# Shaping a minibinder against a Tetragenococcus halophilus protein

A phenylalanine on a lysine-rich helix was the landmark of this site, with several binder side chains gathered around its ring. It belonged to our target, a DUF5655 domain-containing protein from Tetragenococcus halophilus.

Target sequence: YKTKRVLFVSFVKKVKKAIEFNAGPDLAMDYPIFLCAKLELISKGNEESQALYHSIKQAILDWDPNIQVTANKHYVSFKRKTNFCDIAIQKKQVKIWLNAKMGDLDDSQNIFRDVTNIGHYGNGDYEVSIQYDTNVEYILSVIKQAWMRGK

Starting binder: SEEEEKEEEKEAEELAERVEGMNNDEFKEELKELFEEFLKEVKEENEKQGESKEANEKVDKAKEIVEKNFDKVSLKTLVLLIIQLALRLIQ

In silico complex, binder last:
């Protein structure tokens, strides 16, 4: 039993691979490759995780439409000159890393974990996993601090 | 599963060997065929799930959009189009 999301991920993987072999190895300059990579990462999440990601993305881009959204192997990065926020869309949750040293952000509700000494994806010392029922406004307030501190 | 991932990897590698060295027109045709196979799978899944008639009408519409624009669009535009249509169909 395959869902439409499984079919979509399989399709995107095939298109991405075909473009890589036809167009050659210059992935940095090929816009369709970056689109396929972003869509592959997002599609790993269920409907709720994808909706949560899109809500966060839209709110971040409302702050500054010039923020760059790029796909890495395991996560989507939000950047000014350097990344300030990295997001992995997982099947039942969204995982977020903030590129700041522990202590530099005001996390008054202590929702972000200190991952300074733990192997993790994403840059920085702040990590949180959130689900559909999470208070996104608070999470965004902490992400905004990382954005304001970045260059 | 691990077995499904290995099978998908083999299919992707076989496609990659076939498209290597194709000119743009040949490659566009291969991408159209790949998209049509995806549409067939979505239509089968819609019928299996008892989805409304409207769900399969969206699949038919996606096929029509590609057919109407196929000769008018570049390779890059075709890739963007089929990915955007595929995304809309799973929402």
């Amino acid at each position: 039993y395959k869902t439409k999301r499984v079919l979509f991920v399989s399709f995107v993987k095939k298109v991405k691979k075909a473009i890589e072999f036809n167009a050659g190895p210059d992935l940095a300059m090929d816009y369709p490759i970056f689109l396929c990579a972003k869509l592959e990462l997002i599609s790993k999440g269920n409907e709720e995780s994808q909706a949560l990601y899109h809500s966060i993305k839209q709110a971040i881009l409302d702050w500054d439409p010039n923020i760059q959204v790029t796909a890495n192997k395991h996560y989507v990065s939000f950047k000014r000159k350097t990344n300030f926020c990295d997001i992995a869309i997982q099947k039942k949750q969204v995982k977020i890393w903030l590129n700041a040293k522990m202590g530099d952000l005001d996390d008054s509700q202590n929702i972000f974990r200190d991952v300074t000494n733990i192997g993790h994806y994403g840059n920085g010392d702040y990590e949180v996993s959130i689900q559909y029922d999470t208070n996104v406004e608070y999470i965004l307030s902490v992400i905004k601090q990382a954005w304001m501190r970045g260059k | 599963s691990e077995e499904e991932e290995k099978e998908e990897e083999k299919e992707a590698e076989e496609l990659a060997e076939r498209v290597e060295g194709m000119n743009n027109d040949e490659f566009k045709e291969e991408l159209k065929e790949l998209f049509e196979e995806f549409l067939k799978e979505v239509k089968e899944e819609n019928e299996k799930q008892g989805e409304s008639k409207e769900a399969n009408e969206k699949v038919d519409k996606a096929k029509e959009i590609v057919e109407k624009n196929f000769d008018k669009v570049s390779l890059k535009t075709l890739v963007l189009l089929i990915i955007q249509l595929a995304l809309r169909l799973i929402q």

This 91-residue minibinder met the target through its first, second and fourth helices. Every structure and binding outcome here was computed, and none was measured. Each trial edited the best design so far, the reference, and was compared with it.

## Leucine in place of Phe38, alanine in place of Leu89

Together these edits were predicted to be tolerated, with no real gain, so the reference stayed. On the binder's second helix, Leu38 kept the target's Leu7 and Phe11 but lost the ring's contact with Phe8. On the fourth, Ala89 gave up a faint touch on target Lys4. A new salt bridge from binder Glu51 to that lysine may have compensated.

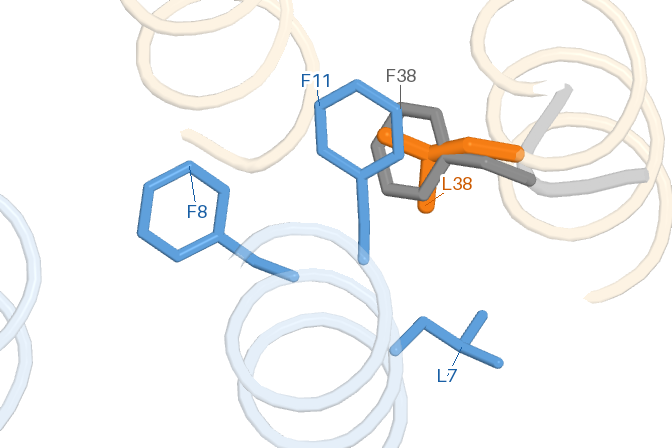
Leucine in place of Phe38 near target Leu7, Phe8 and Phe11, with the old side chain gray, the new one orange and target residues blue. Each close-up shows one of several predicted models, with close polar atoms joined by dashes; a bond that most other predictions lack is treated as absent in the text.

## Valine in place of Ala16

This first-helix edit was predicted to be harmful and was dropped. Alanine had rested against the target's Phe21, whereas the valine variant could not be placed reliably. A branched side chain may have crowded a close approach, and valine also suits helices less well.

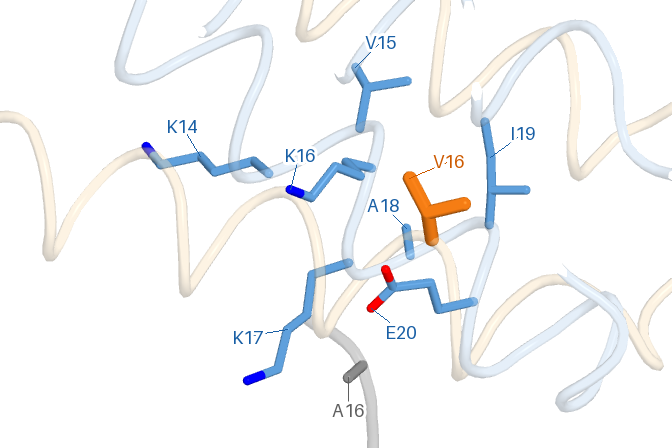
Valine in place of Ala16, laid onto the earlier pose, near target Lys17, Ala18 and Ile19.

## Alanine in place of Leu34

Alanine here was expected to enhance affinity, and the variant became the reference. From the second helix, leucine had reached the target's Phe11, Lys14 and Val15, while alanine only grazed Phe11. However, binder Glu11 and Ala12 now packed against target Lys14, and Glu8 against target Ser10. Removing bulk perhaps let the first helix settle closer.

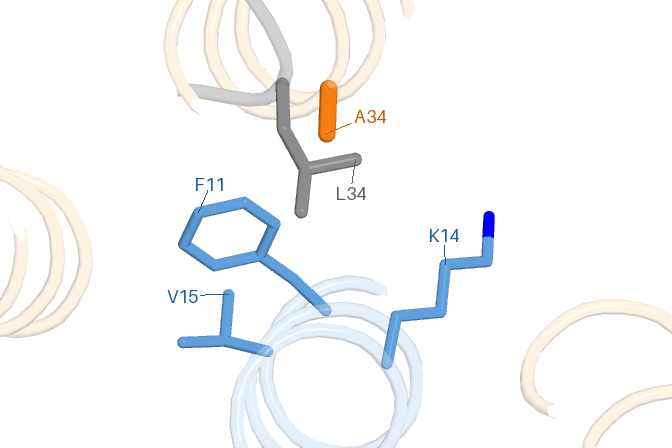
Alanine in place of Leu34, beside target Phe11, Lys14 and Val15.

## Serine in place of Glu8

The change was predicted to be severely damaging, and we kept glutamate. On the first helix, it had lain against the target's Ser10 and formed a salt bridge with Lys13. No dependable pose emerged with serine, which is short and uncharged and presumably could not replace that pairing.

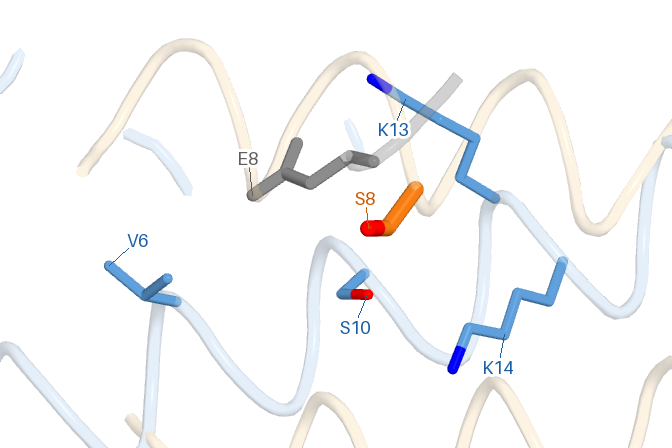
Serine in place of Glu8, laid onto the earlier pose, near target Ser10 and Lys13.

## Tyrosine in place of Phe27

Tyrosine was expected to reduce affinity sharply and was set aside. The second-helix phenylalanine had nestled against the target's Ala18, Ile19 and Asn22, but the variant's placement was uncertain. The added hydroxyl may have lacked room or a hydrogen-bond partner.

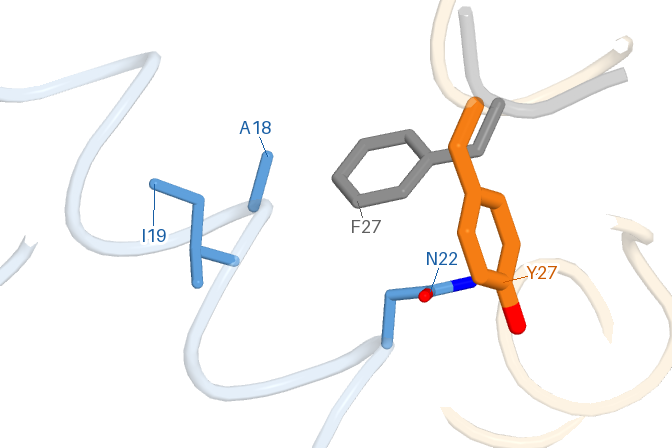
Tyrosine in place of Phe27, laid onto the earlier pose, near target Ala18, Ile19 and Asn22.

## Isoleucine in place of Val19

This edit was predicted to be very harmful, so valine remained. Sitting in the first helix, it had touched the target's Ala18 and made a backbone hydrogen bond to Asn22. Isoleucine yielded no trustworthy complex, suggesting that even one extra carbon disturbed the fit.

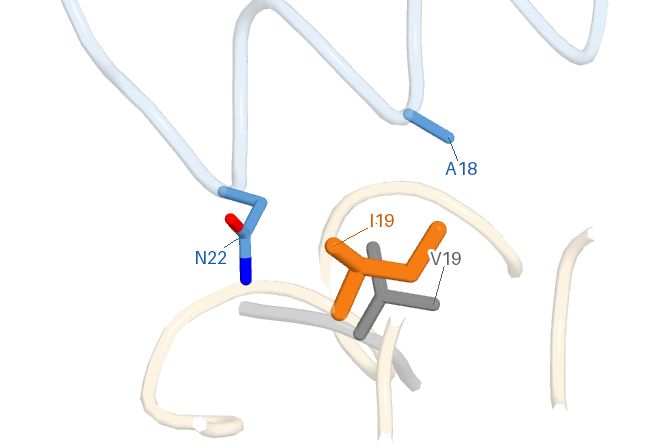
Isoleucine in place of Val19, laid onto the earlier pose, near target Ala18 and Asn22.

## Valine in place of Glu41

Valine was predicted to be highly damaging and went no further. The second-helix glutamate had leaned on the target's Leu7, and the variant found no convincing pose. A hydrophobic replacement might have seemed natural beside leucine, and that contact alone did not explain the loss.

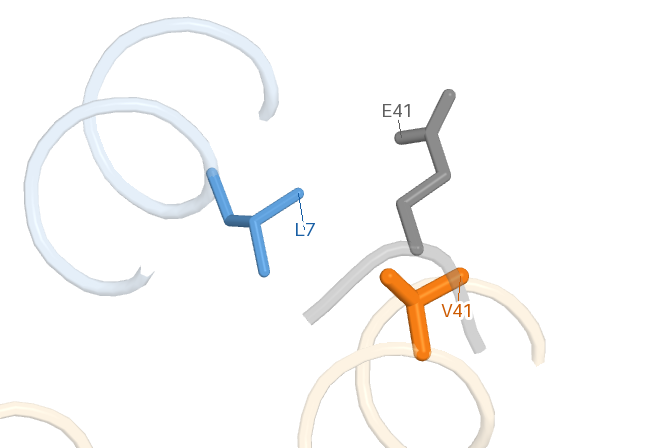
Valine in place of Glu41, beside target Leu7.

## Proline in place of Ala34, leucine in place of Phe35

These second-helix edits were expected to reduce affinity greatly, and neither was kept. Ala34 had brushed the target's Phe11 and Phe35 had packed against it, but the variant's binding mode was unresolved. Proline can break a helix and leucine removed an aromatic partner, so either could have been responsible.

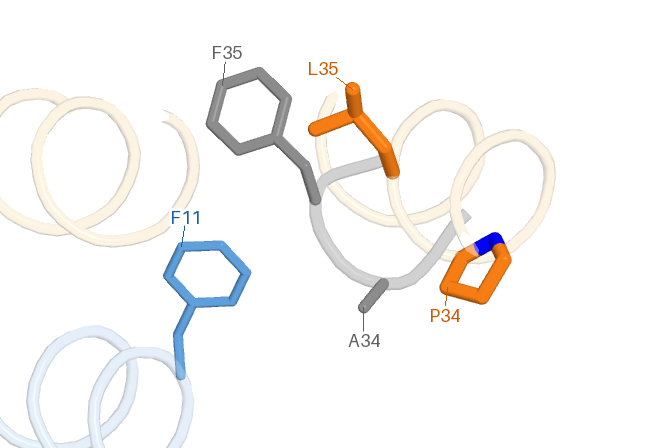
Proline in place of Ala34 and leucine in place of Phe35, laid onto the earlier pose, near target Phe11.

## Phenylalanine in place of both Leu15 and Leu87

The pair was predicted to be advantageous and gave us a new reference. On the first helix, Phe15 kept leucine's partners, target Lys14 and Ala18. On the fourth, Phe87 retained target Phe8 and also reached Leu39, Ile42 and Ser43. Covering that mostly hydrophobic patch plausibly helped, although the edits were not separated and polar contacts changed elsewhere.

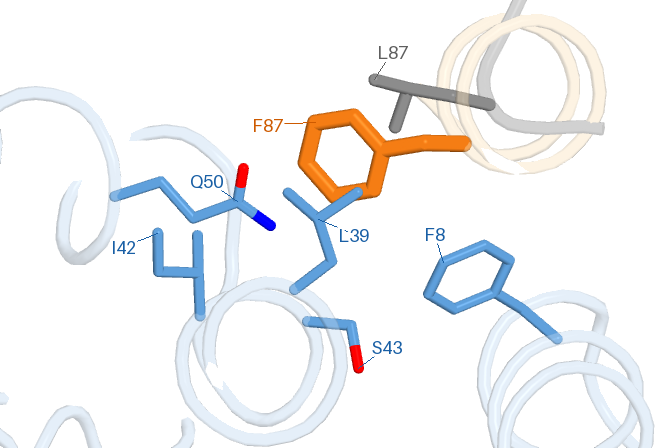
Phenylalanine in place of Leu87, with target Phe8, Leu39, Ile42 and Ser43.

## Tryptophan in place of Phe38, tyrosine in place of Asn46

This second-helix combination was predicted to be strongly harmful and was discarded. Phe38 had fitted against the target's Leu7, Phe8 and Phe11, while Asn46 had hydrogen-bonded to Lys4. The variant could not be positioned with any certainty. An oversized ring, a lost hydrogen bond, or both might have been the cause.

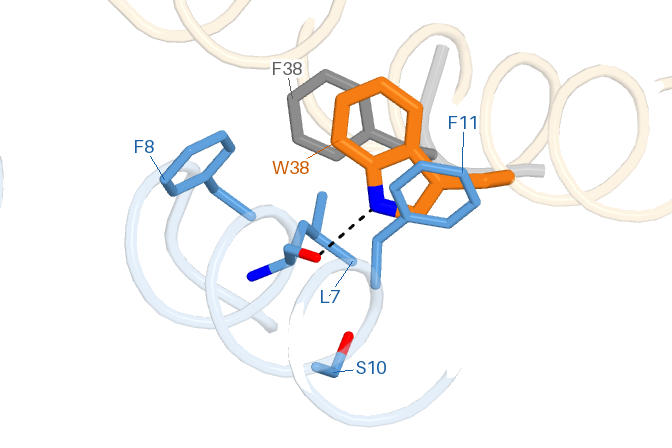
Tryptophan in place of Phe38, near target Leu7, Phe8 and Phe11.

## Phenylalanine in place of both Glu4 and Leu89

A large reduction in affinity was expected from these edits, so the reference stood. On the first helix, Phe4 packed against target Val6, which glutamate had only skimmed. On the fourth, Phe89 remained as marginal to target Lys4 as leucine had been. Binder Glu5 lost its salt bridge to target Lys73, and Glu11 its hydrogen bond to Ser10, perhaps outweighing the added packing.

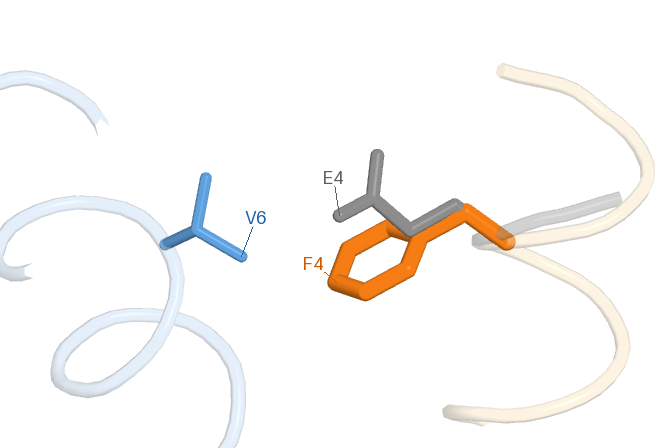
Phenylalanine in place of Glu4 beside target Val6, with the old binder laid onto the new pose.

## Threonine in place of Lys76, proline in place of Leu80

These fourth-helix edits were predicted to be very damaging and were left behind. Lys76 had hydrogen-bonded to the backbone of target Ala28 and lain against Met29 and Pro32, while Leu80 had met Tyr31 and Pro32. Neither replacement held a lasting contact, and the binder shifted. Threonine's short reach or a proline kink could have loosened this end.

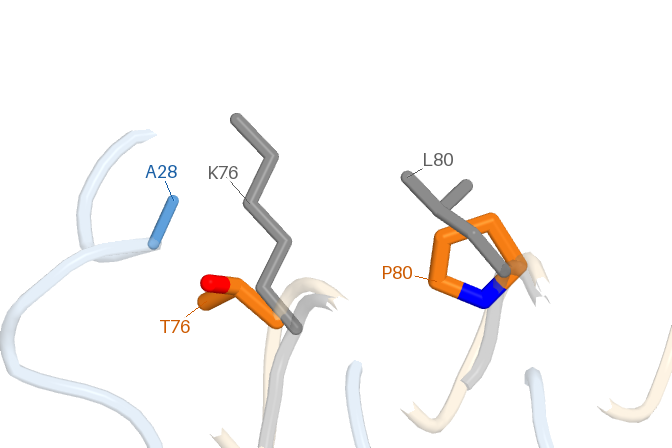
Threonine in place of Lys76 and proline in place of Leu80 near target Ala28, with the old binder laid onto the new pose.

## Methionine in place of Glu20, serine in place of Phe87

Together they were predicted to be harmful, and we retained neither. In a binder loop, Met20 exchanged a glancing contact with target Asn22 for packing on Phe21. Ser87 kept target Phe8 but let go of Leu39, Ile42 and Ser43. That supported the value of a large side chain at 87, though methionine's share was unknown.

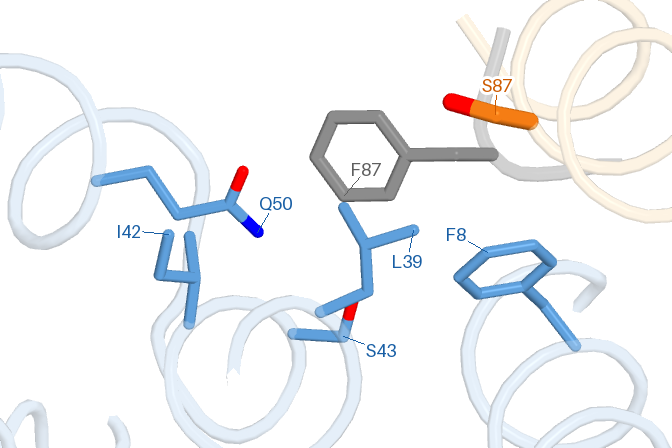
Serine in place of Phe87, with target Phe8, Leu39, Ile42 and Ser43.

## Lysine in place of Glu20, valine in place of Leu80

This pairing was predicted to be helpful, and both edits entered the reference. Lys20, like glutamate, scarcely met the target's Asn22. Val80 kept target Tyr31 and traded Pro32 for Leu35, while binder Val79 picked up Pro32 and Ile83 reached target Phe11. The smaller residue may have seated the fourth helix better, but the changed loop charge could also have mattered.

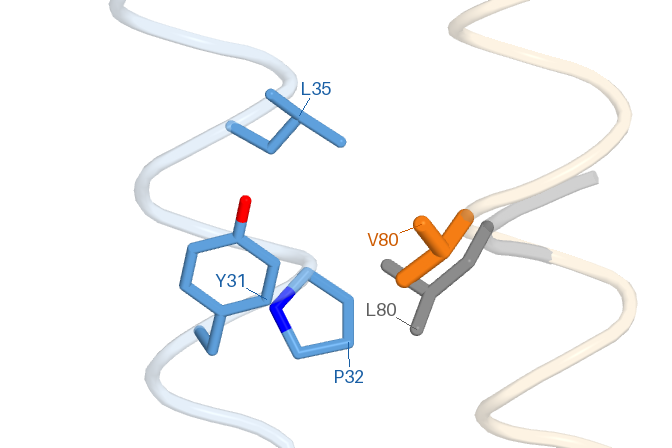
Valine in place of Leu80, with target Tyr31, Pro32 and Leu35.

## Leucine in place of Ala16, tyrosine in place of Asn46

The two edits were expected to reduce affinity substantially and were not adopted. Leu16 kept alanine's contacts with target Lys17 and Phe21, but nearby binder Gly21 lost its backbone hydrogen bond to Asn22. Tyr46 packed against target Lys4 without asparagine's hydrogen bond. Crowding at 16 would fit the valine result, although tyrosine at 46 had also appeared in an earlier setback.

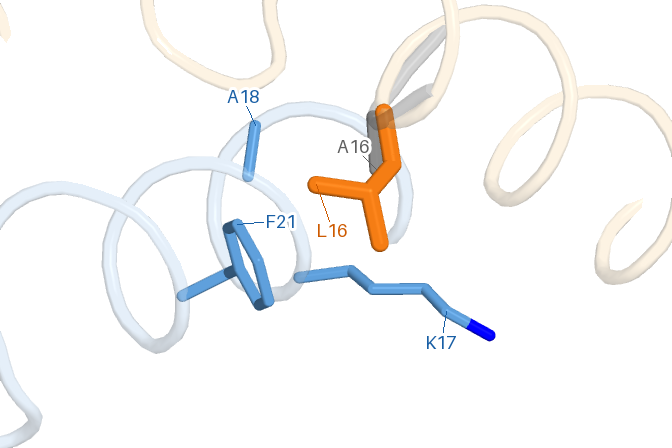
Leucine in place of Ala16 near target Lys17, Ala18 and Phe21, with the old binder laid onto the new pose.

## Tryptophan in place of Phe35

Tryptophan was predicted to be harmless but offered no clear benefit, leaving the reference unchanged. Both rings packed against the target's Phe11 from the second helix, so this position apparently had room for either.

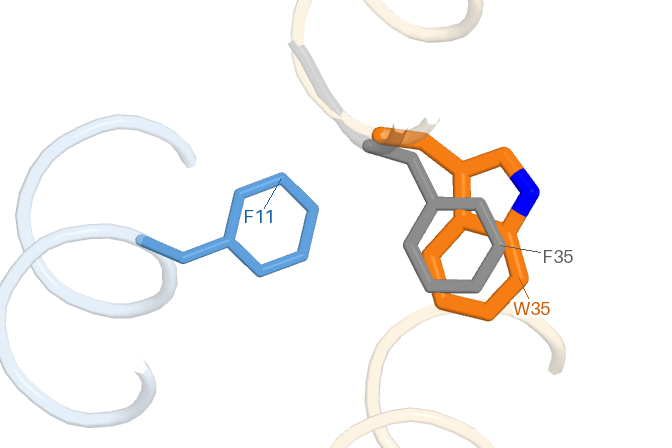
Tryptophan in place of Phe35, beside target Phe11.

## The best design and what the target wants

The best design carried Phe15, Lys20, Ala34, Val80 and Phe87. It was predicted to bind far better than the starting design, with a confidently modelled interface.

Final binder: SEEEEKEEEKEAEEFAERVKGMNNDEFKEELKEAFEEFLKEVKEENEKQGESKEANEKVDKAKEIVEKNFDKVSLKTLVVLIIQLAFRLIQ

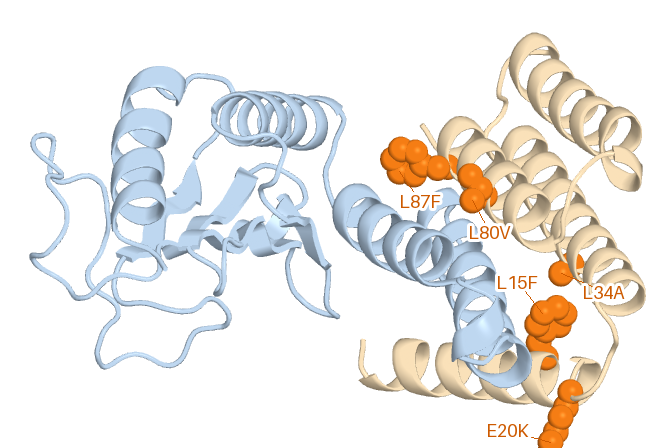
The final complex, with the target pale blue, the binder pale orange and side chains that differ from the start as orange spheres.

The predictions favored a hydrophobic core around the target's Phe8 and Phe11, supplied by binder Phe35, Phe38, Ile82, Ile83 and Ala86. Position 35 accepted either aromatic tested, and 38 accepted leucine in a paired edit. They also favored phenylalanine at binder 27, against target Ala18 and Ile19, and, on paired evidence, a large ring at 87 reaching toward target Leu39 and Ile42.

Elsewhere they preferred compact binder residues: alanine at 16 and 34, valine at 19 and possibly at 80. Around the rim, they favored keeping binder Glu8 opposite target Lys13, Glu41 beside target Leu7, and probably the hydrogen bonds from Asn46 and Lys76. They argued against extra bulk at 16 or 19, a hydroxyl on the ring at 27 and, less directly, proline within the contacting helices.